# Designing a minibinder against an Acidimicrobiaceae SCP2 protein

The target was an SCP2 domain-containing protein from Acidimicrobiaceae, possibly a single domain of the full protein. Its site was a mostly helical surface of hydrophobic and polar side chains, bordered by loops.

Target sequence: MGKWLSQEWIDDTKALGGDMPVRPGLGAKINYLVTDGPEGDAQYFWVVEDGRLSDAGLGELEGAELQMTMTYEDARSIQTGSLDANTAFMQGKLKVTGSDMSKLLQLLPITSSPEYRTLETKLAELTEF

Starting 87-residue minibinder: MSKKEEKEELEELYEELKERGRNFMKFIKELFEEAEEMVEKLLEGGNEELAEEIIRALIEAIRRFYQAFLRQVRRLMRFARRLEEEE

Here is the predicted structure of the unmutated complex.
């Protein structure tokens, strides 16, 4: 079981995300900023290519098209399933910005899929929050 | 909490809800404009299946945002009704 926001958590994320169905042409490079945590701010990134997670890591990815920003407590609540991401966005708790917002459209088929929901569930089960 | 503090809280919640509604509508308008352009290019390139997937996903995302917004409206309305009954 990997601590959330650790390298082990990143490794679990990559393993699960790499098994997603191939969706040619759908992808984005995404930075995540999690603020106000017990150890300060945390950053990680995802690289999605053809519907699958081709890379992920701690830190900031240069050239990312999207930025997701939320507080540690809000991010934890989303990851554990206790806060709906849609509700968090409407409450101003999940902020989405970026240099190419069309990439958000490319993510929608992926994040709306049952395979993505299964991934979220499996990752949460492997994660120590 | 005093009734004055509760009325101030209600006003703050209402202003927050209005701002989020405006931002949501602006965001959706921008996404729709991007989607029109992307879908047109995909259809011209013969990628009809991908164009359909994007449209369906966008519609579902809009529906989820709308339902979340309605839940917040209902919560606000119940709070306001309680304050009126206490007067």
């Amino acid at each position: 079981m990997g601590k959330w926001l650790s390298q082990e958590w990143i490794d679990d994320t990559k393993a699960l995300g790499g098994d997603m169905p191939v969706r040619p042409g759908l992808g984005a490079k995404i930075n995540y900023l999690v603020t106000d945590g017990p150890e300060g701010d945390a950053q990680y990134f995802w690289v999605v290519e053809d519907g699958r997670l081709s890379d992920a890591g701690l830190g900031e990815l240069e050239g990312a098209e999207l930025q997701m920003t939320m507080t540690y407590e809000d991010a934890r609540s989303i990851q554990t399933g206790s806060l709906d991401a849609n509700t968090a966005f409407m409450q101003g708790k999940l902020k989405v910005t970026g240099s190419d917002m069309s990439k958000l459209l490319q993510l929608l088929p992926i994040t709306s899929s049952p395979e993505y929901r299964t991934l979220e569930t499996k990752l949460a089960e492997l994660t120590e929050f | 909490m005093s009734k004055k503090e509760e009325k101030e809280e209600l006003e703050e919640l209402y202003e927050e809800l209005k701002e989020r509604g405006r931002n949501f509508m602006k965001f959706i308008k921008e996404l729709f404009e991007e989607a029109e352009e992307m879908v047109e290019k995909l259809l011209e390139g013969g990628n009809e299946e991908l164009a359909e997937e994007i449209i369906r996903a966008l519609i579902e995302a809009i529906r989820r945002f709308y339902q979340a917004f309605l839940r917040q409206v209902r919560r606000l309305m119940r709070f306001a009704r309680r304050l009126e009954e206490e007067e």

The binder laid two helices across the target's N86–Q91 and M101–S112 stretches and reached the target loop carrying R23 and L26. Each round made one or two changes to the running best, initially the starting design. All structures and binding outcomes here were computed predictions, not measurements.

## The loop edge and the target's L105 surface

Round 1 made L50V and E53I in binder helix 2, where L50 had rested against target L26 and E53 had formed a salt bridge with target R23. Predicted affinity fell, and the variant could not be placed reliably on the target. Losing the charge pair or shortening the leucine may have loosened this edge.

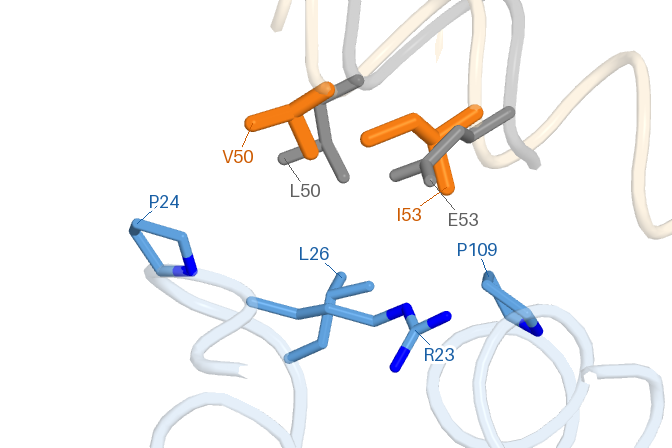
E53I and L50V beside target R23, P24, L26 and P109, with old side chains gray, new ones orange and target residues blue. These views use one predicted model apiece and draw its polar contacts as dashes; the description keeps to bonds found in a majority of the models.

Round 2 combined L31F in helix 1 with R64Q in helix 2. L31 had packed against target L105, while R64 had only grazed target N86 and S112. The pair was predicted to impair binding. No dependable bound structure emerged, so crowding by the rigid ring was only one possible explanation.

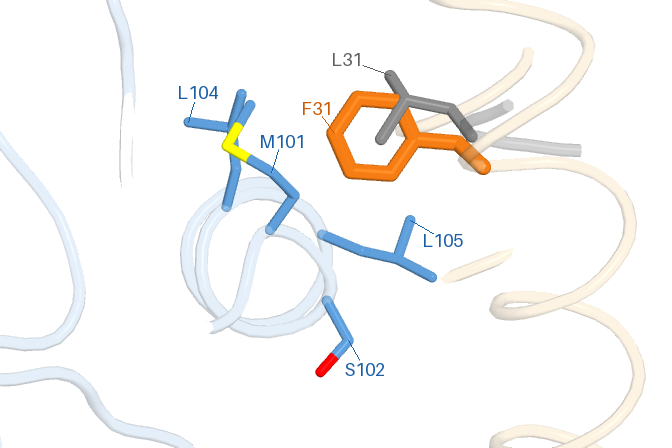
L31F near target M101, S102, L104 and L105.

In round 3, L50F alone replaced the leucine lying against target L26. The predicted effect was negative, and the binder's placement became uncertain. This loop contact may have suited leucine better than a bulkier aromatic side chain.

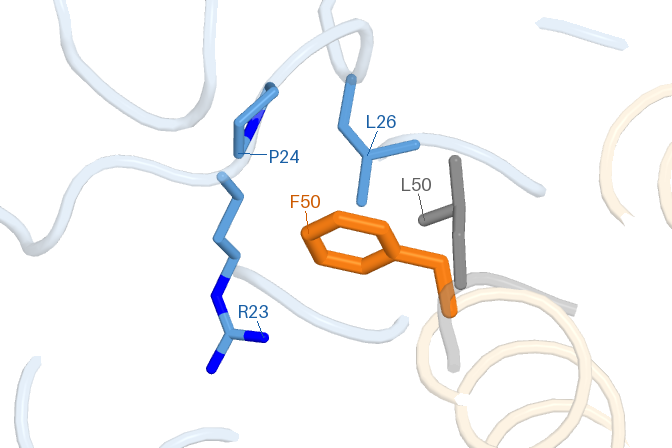
L50F with target R23, P24 and L26.

Round 4 introduced E34Y and A57M. E34 had brushed target S102 and L105, and A57 had sat against target L108 and P109. Predicted affinity decreased, with no trustworthy model of the complex. Methionine may have been too large for the alanine's space, though the tyrosine could also have contributed.

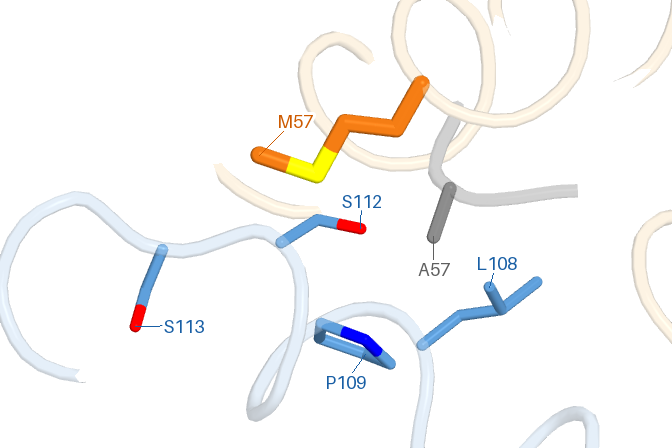
A57M next to target L108, P109, S112 and S113.

## The target's M90 patch and the middle of the site

Round 5 tried R20Y with L58Y. Binder R20 had lain along target M90 and Q91, hydrogen bonding to the Q91 backbone, and L58 had contacted target L105 and L108. The changes were predicted to weaken binding. The binding mode was unresolved, but a broad, polar-tipped ring may have fitted poorly at either position.

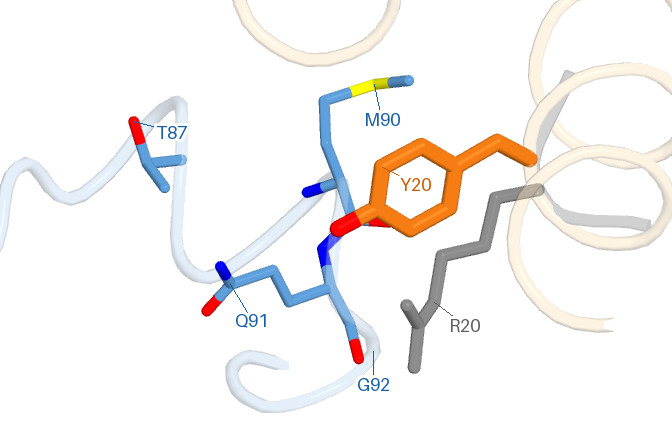
R20Y, overlaid on the earlier design's pose, with target T87, M90, Q91 and G92.

Round 6 replaced two phenylalanines through F24I and F65H. F24 had touched target M90, and F65 had covered target N86 and F89. Predicted affinity fell, and the model found no convincing arrangement of the two proteins. Both changes reduced hydrophobic surface facing this patch, a plausible cause.

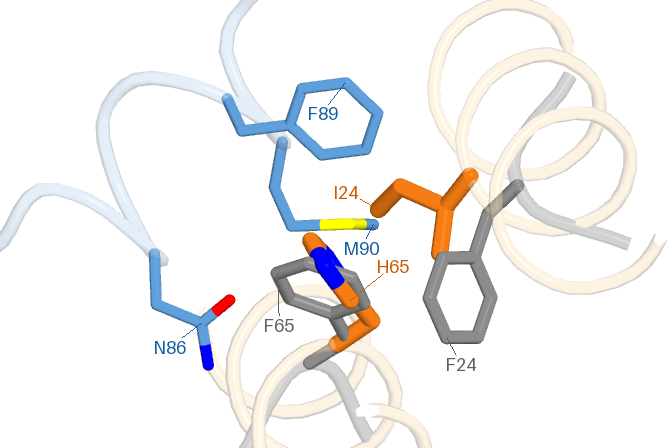
F65H and F24I, overlaid on the earlier design's pose, with target N86, F89 and M90.

Round 7 paired F65H, again at the contact with target N86 and F89, with E34T, at the glancing contact with target S102 and L105. The predicted effect was negative, and the docking was again unreliable. The repeat suggested that polar histidine was a poor partner for target F89, although F65H was never tested alone.

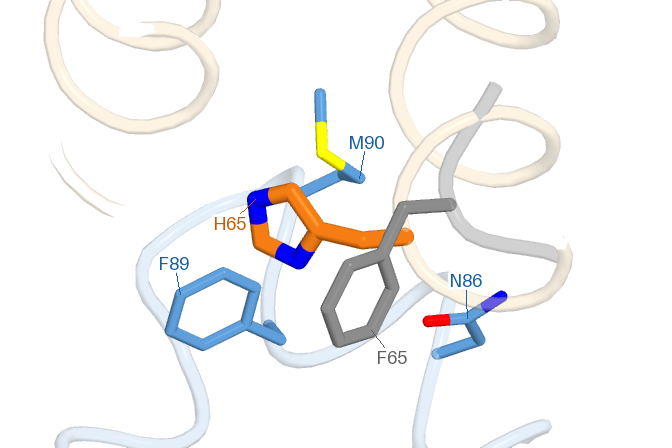
F65H, superimposed on the earlier design's pose, beside target N86, F89 and M90.

Round 8 made A35G and R64M. A35 had met target L105, whereas R64 had only skimmed target N86 and S112. Together they were predicted to impair binding, and no new contacts could be assigned with confidence. Glycine removes the contacting methyl group and tends to destabilize helices, which may have mattered here.

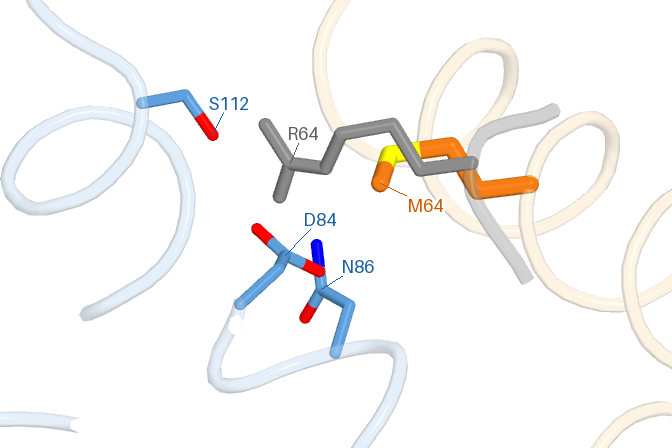
R64M near target D84, N86 and S112.

Round 9 brought A68P and R75Q into helix 2. A68 had rested on target T87, and R75 had no lasting contact with the target. Predicted affinity decreased, leaving the bound geometry in doubt. Proline was the likelier cause, since it lacks the backbone hydrogen bond donor that a helix relies on.

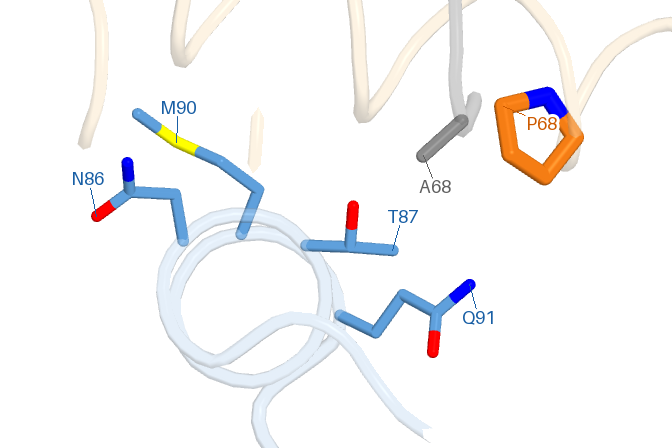
A68P with target N86, T87, M90 and Q91.

Round 10 combined R20M and A61N. Binder R20 had contacted target M90 and Q91, with a hydrogen bond to the latter's backbone, and A61 had touched target L108. Predicted affinity rose sharply, and this variant became the running best.

M20 kept the packing on target M90 and Q91 without the hydrogen bond. N61 stayed against target L108 and added hydrogen bonds to target N86 and S112. Elsewhere, binder N23 gained packing and a backbone hydrogen bond with target M90, and L31 reached target L104. Methionine probably suited the greasy patch, and asparagine could satisfy nearby polar groups, but their contributions were not separated.

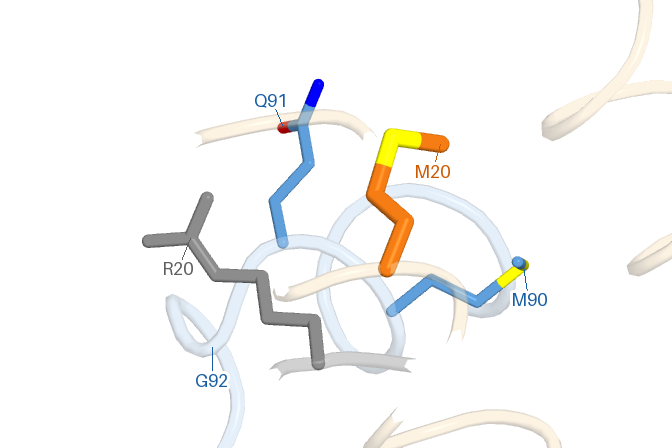
R20M beside target M90, Q91 and G92.

## Along binder helix 1

Round 11 reversed two charges with E16K and E34K. E16 had lightly touched target Q91, and E34 in the running best had packed against target S102. The pair was predicted to weaken binding greatly. K16 held no stable contact, and K34 only grazed target S102 and L105. Binder F27 replaced L31 against target L104, and E53 lost its packing on target P109. The added positive charge may have shifted how the helices sat, though the contacts did not fully explain so large a loss.

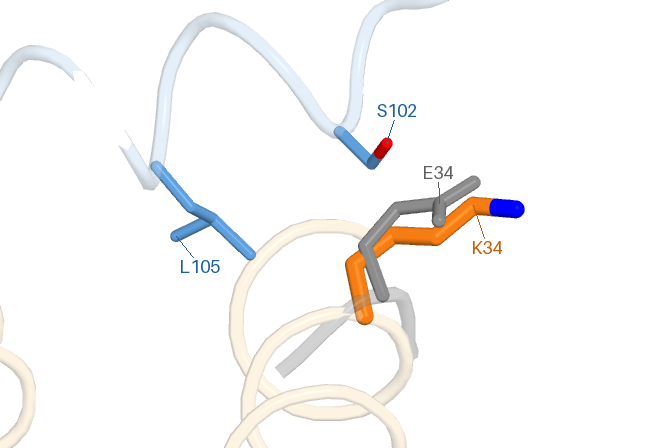
E34K with target S102 and L105.

Round 12 tested M20V and L58Y, where M20 had spanned target M90 and Q91 and L58 had leaned on target L108. Predicted affinity fell steeply, and the complex could not be modelled reliably. Valine may have lacked methionine's reach, while the recurrence of L58Y from round 5 also cast suspicion on tyrosine.

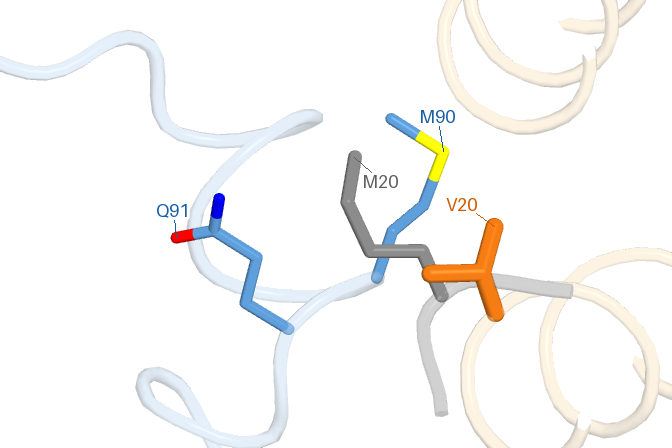
M20V next to target M90 and Q91.

Round 13 made the single change L31M, at a leucine that had contacted target L104 and L105. It was predicted to improve binding and was carried into the running best. M31 kept both partners, E34 gained target M101, and I54 and L58 settled against target L105. Binder A35 lost its packing on target L105, and N61 lost its hydrogen bond to target N86. Flexible methionine may have let the helices seat better, in a way the rigid phenylalanine of round 2 might not have allowed.

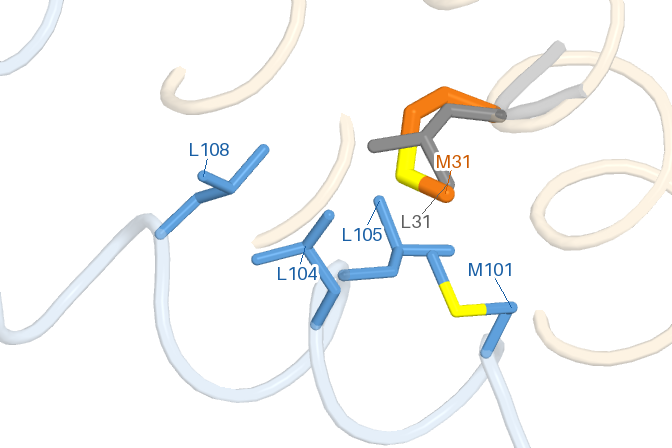
L31M among target M101, L104, L105 and L108.

## Around target T87 and F89

Round 14 introduced A35N and A68Q. A35 had by then only brushed target L105, as A68 had target T87 and M90. The predicted effect was strongly negative. N35 packed against target S102 and L105, Q68 packed on and hydrogen bonded to target T87, and N61 regained its bond to target N86. However, M20 lost target Q91, and E34 lost target M101 and S102. The larger side chains may have made their own contacts at their neighbors' expense.

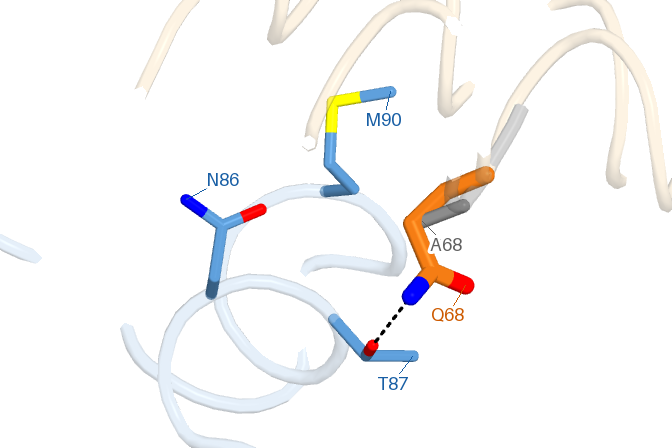
A68Q near target N86, T87 and M90.

Round 15 made M20I and R71S. M20 had lain across target M90 and Q91, while R71 had made only slight contact with target T87. Predicted affinity decreased greatly. I20 retained only target M90, and S71 had no persistent partner. As with valine, a shorter, branched residue at position 20 may have reached too little of the patch, though shortening R71 could have shared the blame.

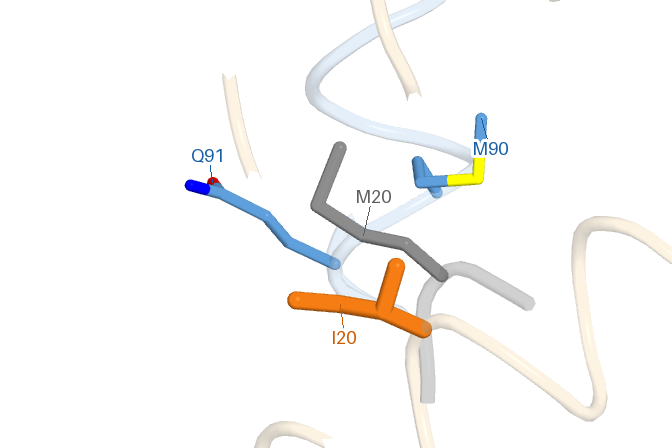
M20I beside target M90 and Q91.

Round 16 combined F65M and M77E. F65 had packed against target N86, F89 and M90, and M77 had made no regular contact with the target. Predicted affinity increased, and both changes joined the running best. M65 kept the same partners, E77 stayed off the interface, and E53 gained packing against target R23. Methionine, unlike histidine, may have preserved the hydrophobic contact while adding flexibility, but an indirect effect of E77 could not be excluded.

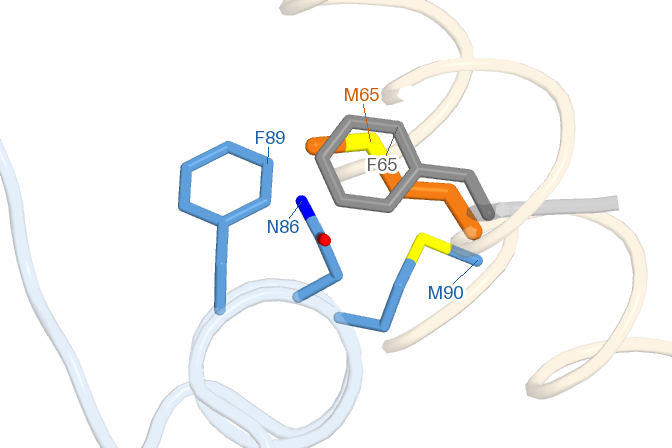
F65M with target N86, F89 and M90.

## The hydrophobic center and its rim

Round 17 tried E34Y with L58A. E34 had rested on target M101 and S102, and L58 on target L105 and L108. These changes were predicted to impair binding severely. Y34 kept the glutamate's partners, but A58 scarcely reached target L108. Binder M31, E53 and I54 also lost their packing on target L104, R23 and L105, respectively. A hollow left by the leucine was a reasonable explanation, although E34Y had also been part of the loss in round 4.

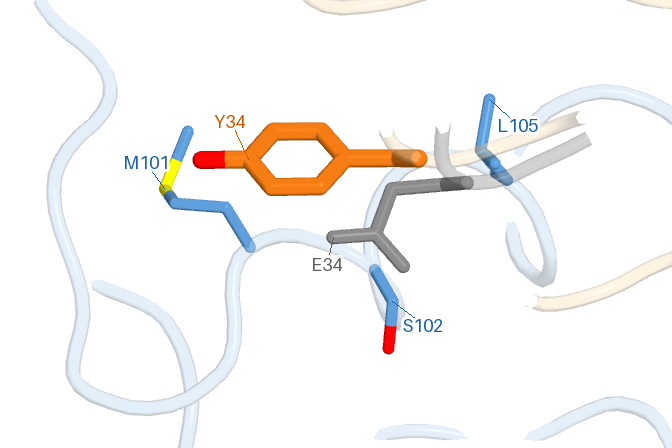
E34Y near target M101, S102 and L105.

Round 18 placed E11K and E19R in helix 1. E11 had no consistent target contact, and E19 had skimmed target M90, Q91 and G92. Predicted affinity was essentially unchanged, so the running best was retained. K11 remained without a partner, and R19 packed against target Q91, apparently too peripheral a contact to matter much.

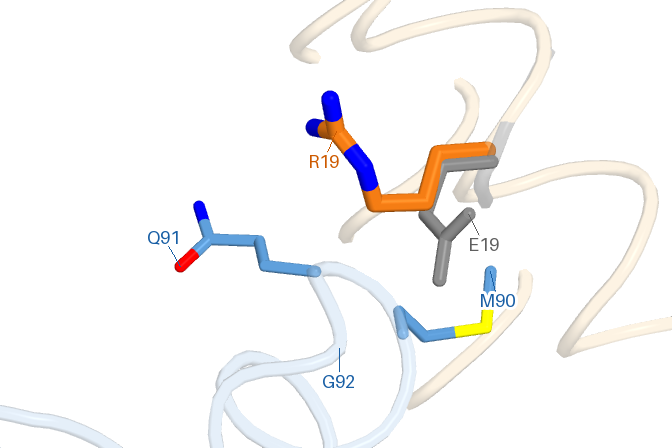
E19R beside target M90, Q91 and G92.

## The interface as a whole

The overall best design came from round 16 and carried R20M, L31M, A61N, F65M and M77E. It was predicted to bind far more strongly than the start, with a confidently modelled interface.

Final sequence: MSKKEEKEELEELYEELKEMGRNFMKFIKEMFEEAEEMVEKLLEGGNEELAEEIIRALIENIRRMYQAFLRQVRRLERFARRLEEEE

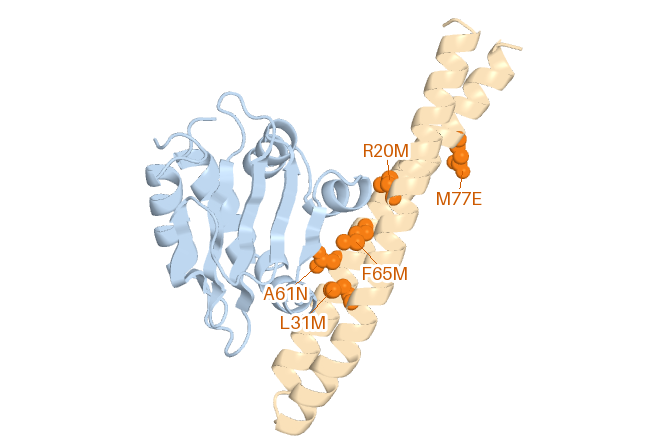
The final complex, with the target pale blue, the binder pale orange and side chains that differ from the start as orange spheres.

The predictions favored hydrophobic cover over two target patches. Around target F89 and M90, that meant flexible methionines at binder positions 20 and 65, alongside F24, F27 and F69. Along target M101 to P109, it meant M31, M38, I54 and L58, with a small alanine at 57. Only L31M was shown to help the prediction on its own.

Polar contacts framed these patches: binder N23 bonded to the backbone of target F89 and M90, N61 to target S112, and R71 to target T87. At the loop, the favored design kept the E53 salt bridge to target R23 and a leucine at 50 against target L26.

The predictions disfavored phenylalanine at binder position 50. With less certainty, because the changes came in pairs, they also argued against short, branched residues at 20, aromatic rings at 20 or 31, histidine at 65, and replacing L58, E34 or the alanines at 35, 57 and 68. New hydrogen bonds accompanied a predicted gain when the surrounding packing survived, and a loss when it did not.